The binder covers a patch of a bacterial flavin reductase where arginine-bearing helices meet several strands and loops, a surface mixing charges, small polar groups and exposed hydrophobic side chains. No experimental measurements are used here: all structures and binding effects are computational predictions.

Target sequence: MRLLREAFGQFATGVAVITTVTDDGERAGVTVNSFTSVSLDPPLVLWCLSNRAPSAPLFLRAGRFAVNVLAADQDHLSRRFATPSTDKFAGVELLGAPLPILAGTLASFVCRTERLHDGGDHHIFVGAVERYQRAEGEPLVFHSGATGSSGPR

Starting binder, a 65-residue minibinder: MDKEYKELLEKLKNAKDVDEFAETYEDLAYYMGLDSQIAGSVARSMVAEGKSVEEARKELAEYFE

Backbone model:
Amino acid sequence: MRLLREAFGQFATGVAVITTVTDDGERAGVTVNSFTSVSLDPPLVLWCLSNRAPSAPLFLRAGRFAVNVLAADQDHLSRRFATPSTDKFAGVELLGAPLPILAGTLASFVCRTERLHDGGDHHIFVGAVERYQRAEGEPLVFHSGATGSSGPR
Amino acid sequence: MDKEYKELLEKLKNAKDVDEFAETYEDLAYYMGLDSQIAGSVARSMVAEGKSVEEARKELAEYFE
Repeated sequence: MRLLREAFGQFATGVAVITTVTDDGERAGVTVNSFTSVSLDPPLVLWCLSNRAPSAPLFLRAGRFAVNVLAADQDHLSRRFATPSTDKFAGVELLGAPLPILAGTLASFVCRTERLHDGGDHHIFVGAVERYQRAEGEPLVFHSGATGSSGPR
Repeated sequence: MDKEYKELLEKLKNAKDVDEFAETYEDLAYYMGLDSQIAGSVARSMVAEGKSVEEARKELAEYFE
């Protein structure tokens, strides 16, 4: 298991925080490096959530999510949403409600959950993009078990 | 609390350096349903911020008690 995880980590990725809210107002957020684009027409993305994740029932029930693509200076958000906490959103600047959208990101995608697939020990979430925004900046990059910046162009 | 979880916590407690700490936390994160690839970066960032391995271990362990 560890050697496979290390091999996976050789593929450099961005870092995203996936956020959601249920109809009764419960919020969840999770840091992933599994986000990717799928299709331009229709506009589809995907990401993966561990079946054991404490937030899995909320993501499954909510039927919607936002993808928040982190900037190089947002490693603190990566850590916040990658660790257990009773209030991950405390002190976090948001652009909207009720669905949390993180401020200062390189991009955000507001999605409806289009389809779920089994992915072994994960669920694969396919999302239909309903709205998006983009900003300038350098990405937070994950590679070989560490985060950092991509460096100059 | 099962035996595997307790063994991982003990290994985390006895981690000798940042690499062993981060690798052990990755295994614990996988067991708990956290993102195991990202978990290693979390552990390394805590030490890079100036926390000792012991301080970082104590902070993370509170979530698993």

Each mutant is made from the incumbent, the best binder so far, and compared with it.

## Positions 38 and 63

Q: What follows from isoleucine 38 to valine and tyrosine 63 to aspartate?

A: The pair is predicted to be neutral, so the starting binder stays. The shorter Val38 keeps the target's Thr31 but exchanges Phe142 for Asn33, while Asp63 rests against the target's Pro84 as tyrosine does.

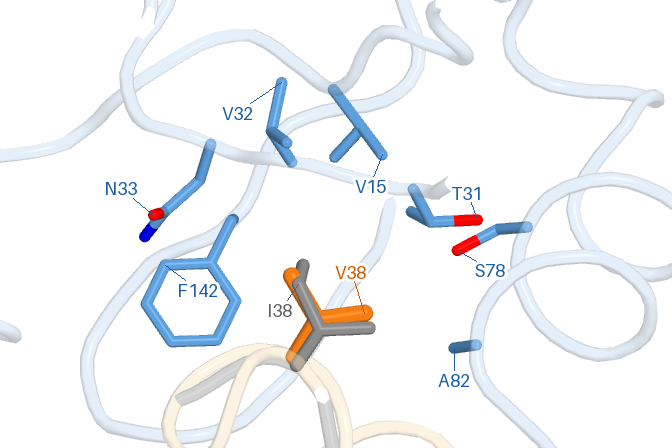
Isoleucine 38 to valine, with the old side chain gray, the new one orange, and target residues including Thr31, Asn33 and Phe142 blue. Throughout, dashed lines are the polar contacts of just the one model drawn; the discussion ignores those that don't recur across predictions.

## Positions 45 and 64

Q: How do serine 45 to threonine and phenylalanine 64 to methionine fare?

A: They rank level with the incumbent and are not kept. Thr45 trades a hydrogen bond to the target's Asp75 for packing against Arg79. Met64 gives up a marginal contact with the target's Pro84.

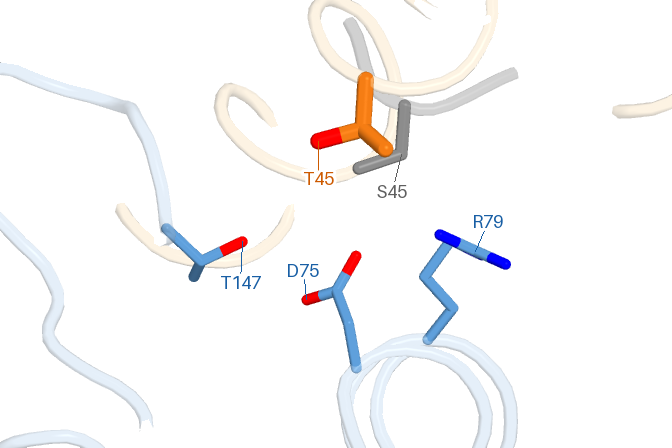
Serine 45 to threonine, beside target Asp75, Arg79 and Thr147.

## Positions 23 and 45

Q: What about glutamate 23 to phenylalanine with serine 45 to lysine?

A: This mutant outperforms in silico and becomes the incumbent. Phe23 lies against the target's Arg2, losing a salt bridge but also removing a negative charge near Glu6. Lys45 replaces the hydrogen bond to the target's Asp75 with a salt bridge. Either could outweigh the hydrogen bonds lost elsewhere.

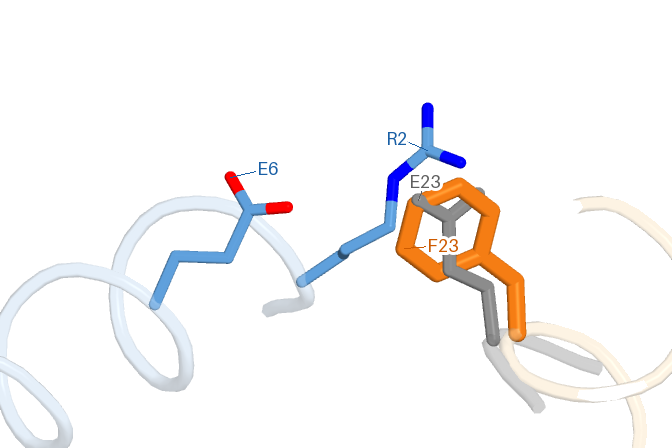
Glutamate 23 to phenylalanine, near target Arg2 and Glu6.

## Positions 35 and 37

Q: What happens with aspartate 35 to arginine and glutamine 37 to phenylalanine?

A: The mutant ranks far lower and is dropped, with no reliable bound structure. Asp35 had been grazing the target's Thr31, Val32 and Asn33, and Gln37 resting on Arg5 and Phe142. Bulkier replacements may not fit here.

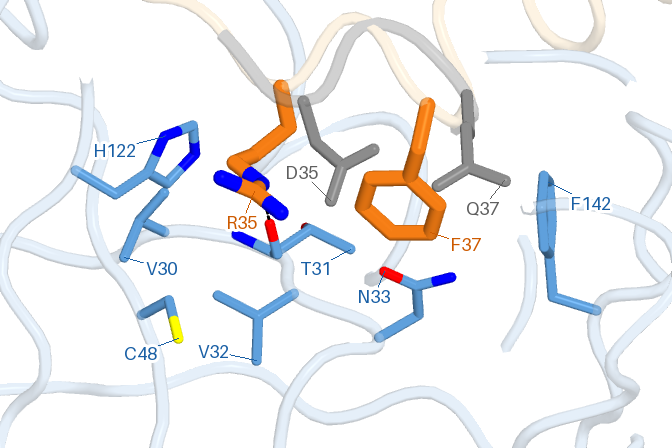
Aspartate 35 to arginine and glutamine 37 to phenylalanine, around target Thr31, Asn33 and Phe142.

## Position 42

Q: What does valine 42 to isoleucine do?

A: It is predicted to be beneficial and is carried forward. Both residues lean on the target's Arg79, so no new partner explains the gain. The extra carbon may fit the arginine's hydrocarbon stem more closely.

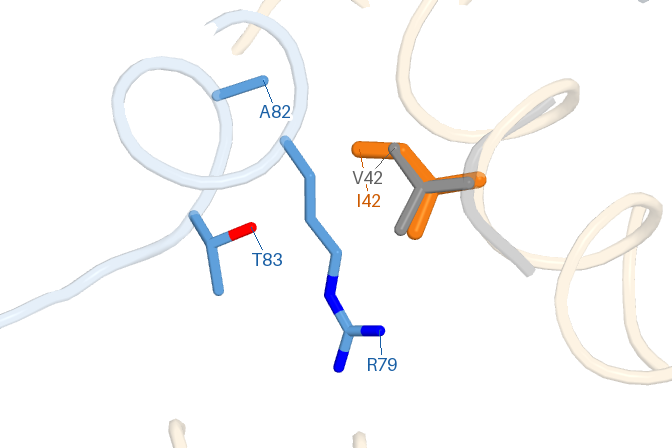
Valine 42 to isoleucine, by target Arg79, Ala82 and Thr83.

## Positions 42 and 63

Q: Where do isoleucine 42 to glutamate and tyrosine 63 to aspartate lead?

A: They underperform severely in silico, leaving the binding geometry uncertain, and are discarded. Charges replace side chains that covered the target's Arg79, Thr83 and Pro84. Since Asp63 was tolerated in an earlier background, suspicion falls on Glu42, though it is not tested alone.

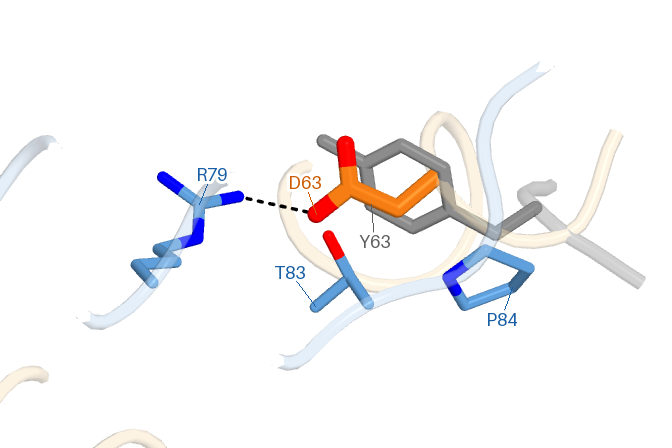
Tyrosine 63 to aspartate, near target Arg79, Thr83 and Pro84.

## Positions 26 and 35

Q: How does the binder take glutamate 26 to valine and aspartate 35 to valine?

A: The pair is predicted to be strongly deleterious and is rejected; no convincing complex emerges. Valine cannot reproduce Glu26's salt bridge with the target's Arg5, and in the binder's loop at 35 it offers no polar group to the target's Thr31 or Asn33. Either could be responsible.

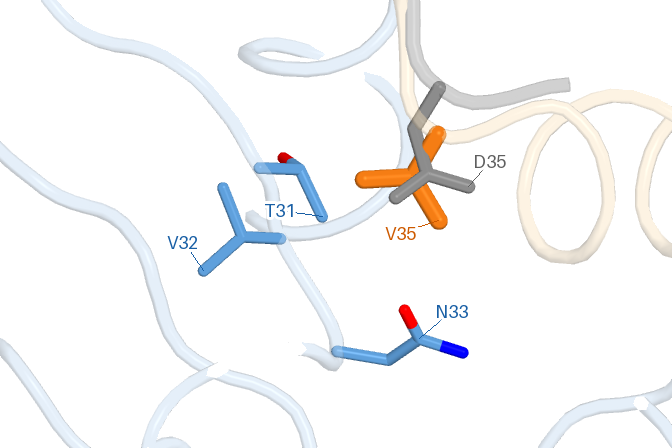
Aspartate 35 to valine, beside target Thr31, Val32 and Asn33.

## Positions 27 and 38

Q: What comes of aspartate 27 to threonine and isoleucine 38 to alanine?

A: The ranking falls sharply, the binder's placement is doubtful, and the incumbent stands. Asp27 had formed salt bridges with the target's Arg2 and Arg5, while Ile38 sat against Val15, Thr31 and Phe142. The mutant plausibly loses both charge pairing and hydrophobic filling.

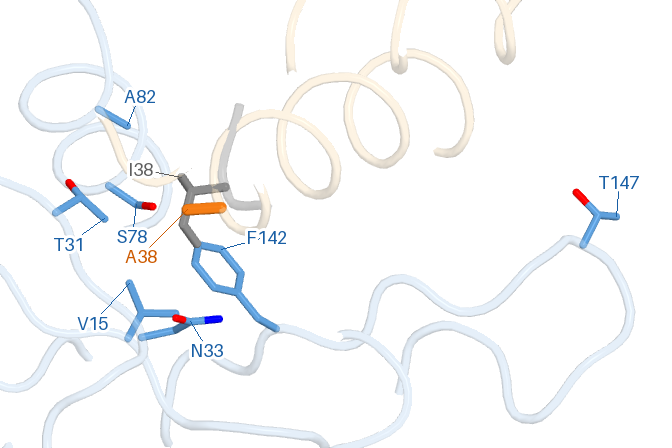
Isoleucine 38 to alanine, among target Val15, Thr31 and Phe142.

## Positions 35 and 37 again

Q: What happens with aspartate 35 to asparagine and glutamine 37 to aspartate?

A: The mutant ranks higher and takes over as incumbent. Asn35, whose amide can donate hydrogen bonds, now bonds to the target's Asn33 and the backbone of Thr31. Asp37 leaves the target's Arg5 but retains Phe142 and a hydrogen bond to Asn33. The binder's Ser41 and Lys45 also gain bonds to the target's Thr147. Compact polar residues seem to suit this spot, though the credit cannot be divided.

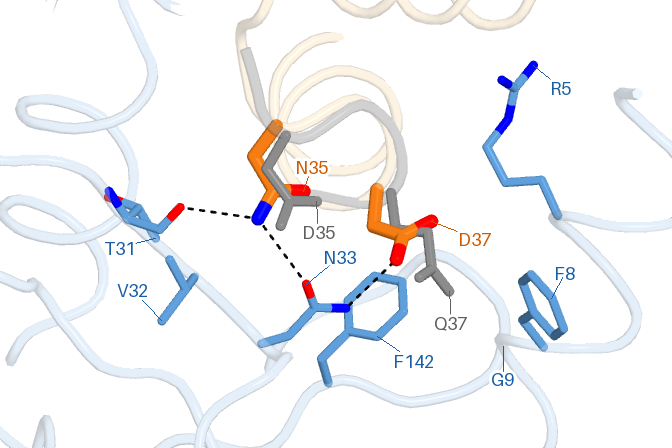
Aspartate 35 to asparagine and glutamine 37 to aspartate, around target Thr31, Asn33 and Phe142.

## Positions 30 and 34

Q: What is the effect of tyrosine 30 to tryptophan and leucine 34 to valine?

A: They rank much lower, without a dependable docked structure, and are set aside. Tryptophan lacks the hydroxyl of Tyr30, which had hydrogen-bonded to the target's Asp121 while packing against Met1. Valine may fall short of the target's Pro84, which Leu34 reaches.

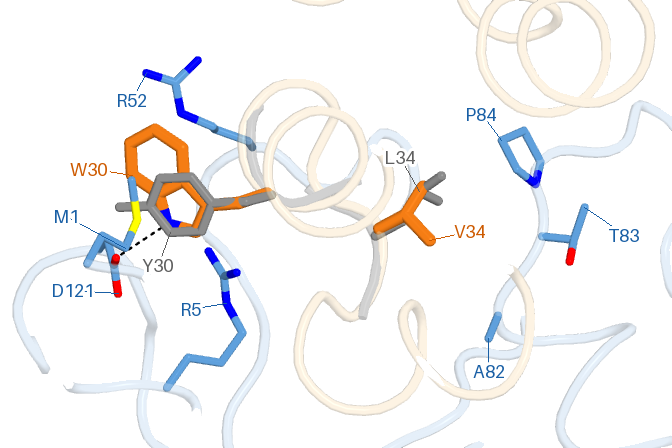
Tyrosine 30 to tryptophan and leucine 34 to valine, with target Met1, Pro84 and Asp121.

## Positions 33 and 42

Q: How do glycine 33 to leucine and isoleucine 42 to leucine compare with the incumbent?

A: They underperform heavily in silico and are not retained; how the mutant would sit is unclear. Gly33 had skimmed the target's Ser50, Arg52 and Ala53, where a side chain could clash or strain the binder's loop. Leu42 also changes the branching that faced the target's Arg79.

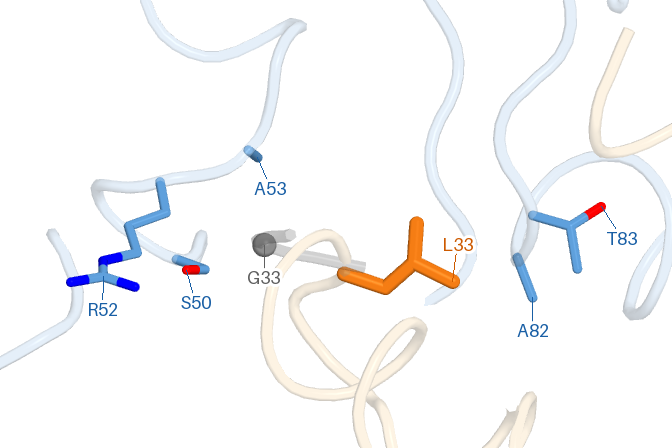
Glycine 33 to leucine, near target Ser50, Arg52 and Ala53.

## Position 64

Q: What does phenylalanine 64 to tyrosine change?

A: It is predicted to be neutral, and phenylalanine stays. Either ring meets the target's Pro84, and the hydroxyl finds no target partner. The binder's Ser41 and Lys45 lose their bonds to the target's Thr147 at no evident cost.

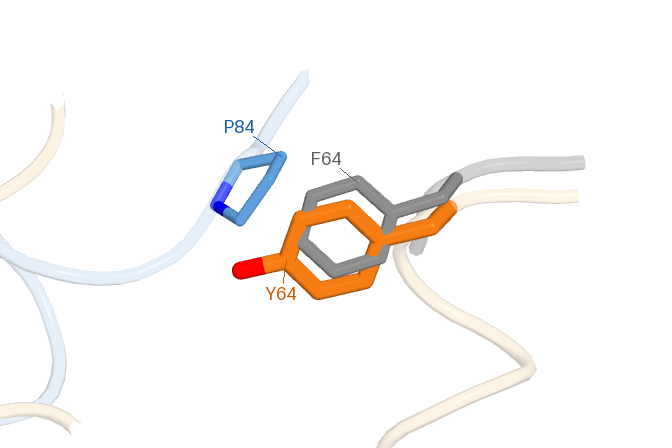
Phenylalanine 64 to tyrosine, against target Pro84.

## Positions 34 and 45

Q: What results from leucine 34 to phenylalanine and lysine 45 to glutamine?

A: The mutant ranks lower and is passed over. Phe34 extends its contact from the target's Pro84 to Pro54 and Thr83, but Gln45 abandons Asp75 and Thr147 for Arg79. The binder's Asn35 also loses its bond to the target's Thr31. Broader packing apparently fails to repay these polar losses.

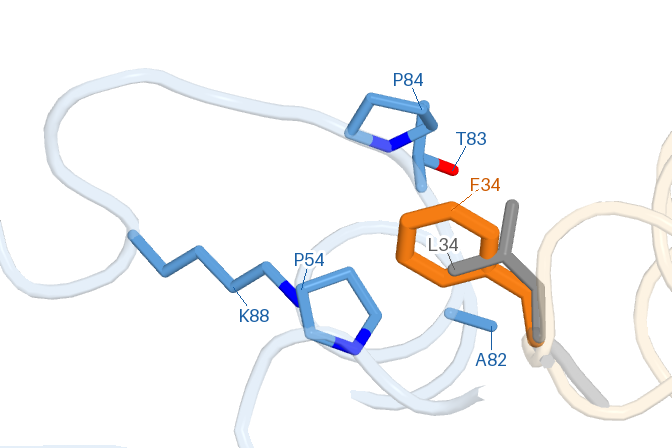
Leucine 34 to phenylalanine, by target Pro54, Thr83 and Pro84.

## Position 31

Q: How does tyrosine 31 to glutamate fare?

A: Its rank is essentially unchanged, so it is not adopted. Glu31 makes a salt bridge and a backbone hydrogen bond with the target's Arg52, which tyrosine only brushes. Competition from water may limit their value.

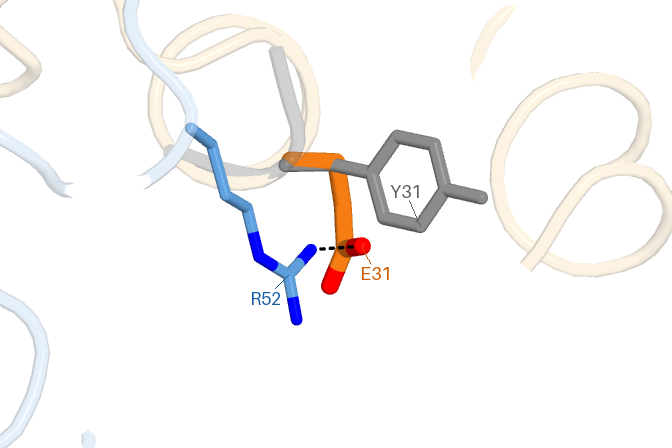
Tyrosine 31 to glutamate, beside target Arg52.

## Positions 26 and 41

Q: What about glutamate 26 to glutamine and serine 41 to alanine?

A: The pair is predicted to be beneficial and joins the incumbent. Gln26 still lies along the target's Arg5, without the salt bridge, so lost charge alone is unlikely to explain the earlier Val26 mutant. Ala41 keeps the target's Ala146 but drops the hydrogen bond to Thr147. The contacts do not explain the gain, though alanine generally favors helices.

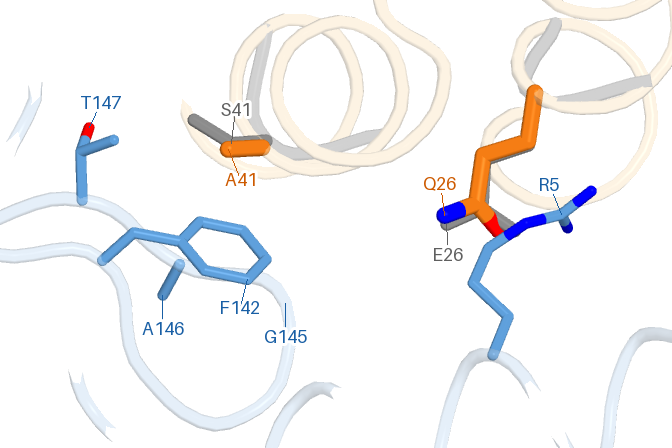
Glutamate 26 to glutamine and serine 41 to alanine, with target Arg5, Ala146 and Thr147.

## Positions 5 and 40

Q: What follows from tyrosine 5 to glutamine and glycine 40 to leucine?

A: This mutant outperforms in silico and is kept. Neither residue at 5 holds a steady target contact, whereas Leu40 packs against the target's Gly145, which glycine hardly reached. The binder's Arg44 gains hydrogen bonds to the target's Ser144 and Gly145 backbone, and its Tyr63 gains one to Arg79. Leu40 is the likelier contributor, perhaps also by steadying its helix, but is not isolated.

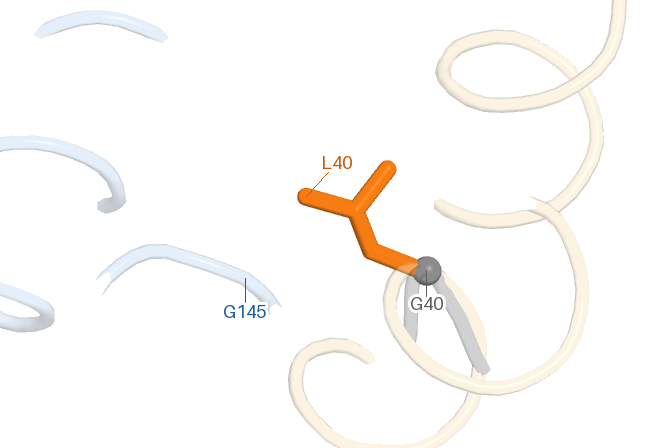
Glycine 40 to leucine, against target Gly145.

## What this target wants

The overall best design ranks far higher than the start and has a confidently predicted interface.

Final binder: MDKEQKELLEKLKNAKDVDEFAFTYQDLAYYMGLNSDIALAIARKMVAEGKSVEEARKELAEYFE

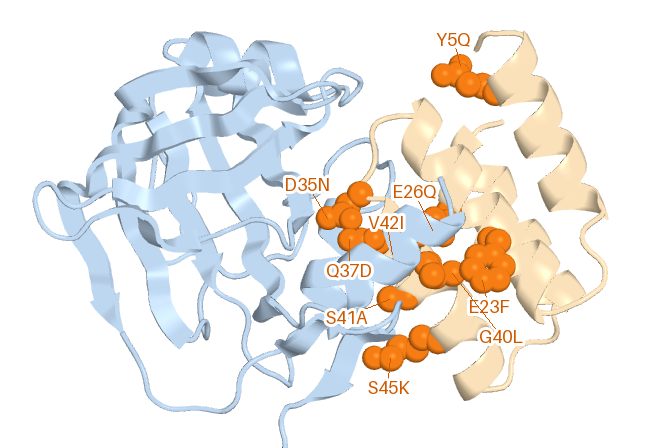
The final complex, with the target pale blue, the binder pale orange and side chains that differ from the start as orange spheres.

The predictions favor a helix carrying hydrophobic side chains: binder Ile38 against target Val15, Thr31 and Ala82, Leu40 against Gly145, a small Ala41 against Ala146, and Ile42 against Arg79. Polar partners flank them, with compact Asn35 and Asp37 at the target's Asn33, Arg44 at the Ser144 and Gly145 backbone, and Lys45 opposite Asp75.

Around the target's first helix, the favored binder offers an aromatic Phe23 to Arg2, and a neutral Gln26 and acidic Asp27 to Arg5. Its Tyr30 links target Met1 and Asp121, while its Leu34, Tyr63 and Phe64 cover Pro84. Binder positions 31 and 64 appear tolerant.

The predictions discourage bulk at binder positions 33, 35 and 37, valine at 26, 34 or 35, alanine at 38, glutamate or leucine at 42, and giving up Asp27, Tyr30 or Lys45. These warnings all come from paired mutations, so each is provisional. An added salt bridge, by itself, does not guarantee better predicted binding.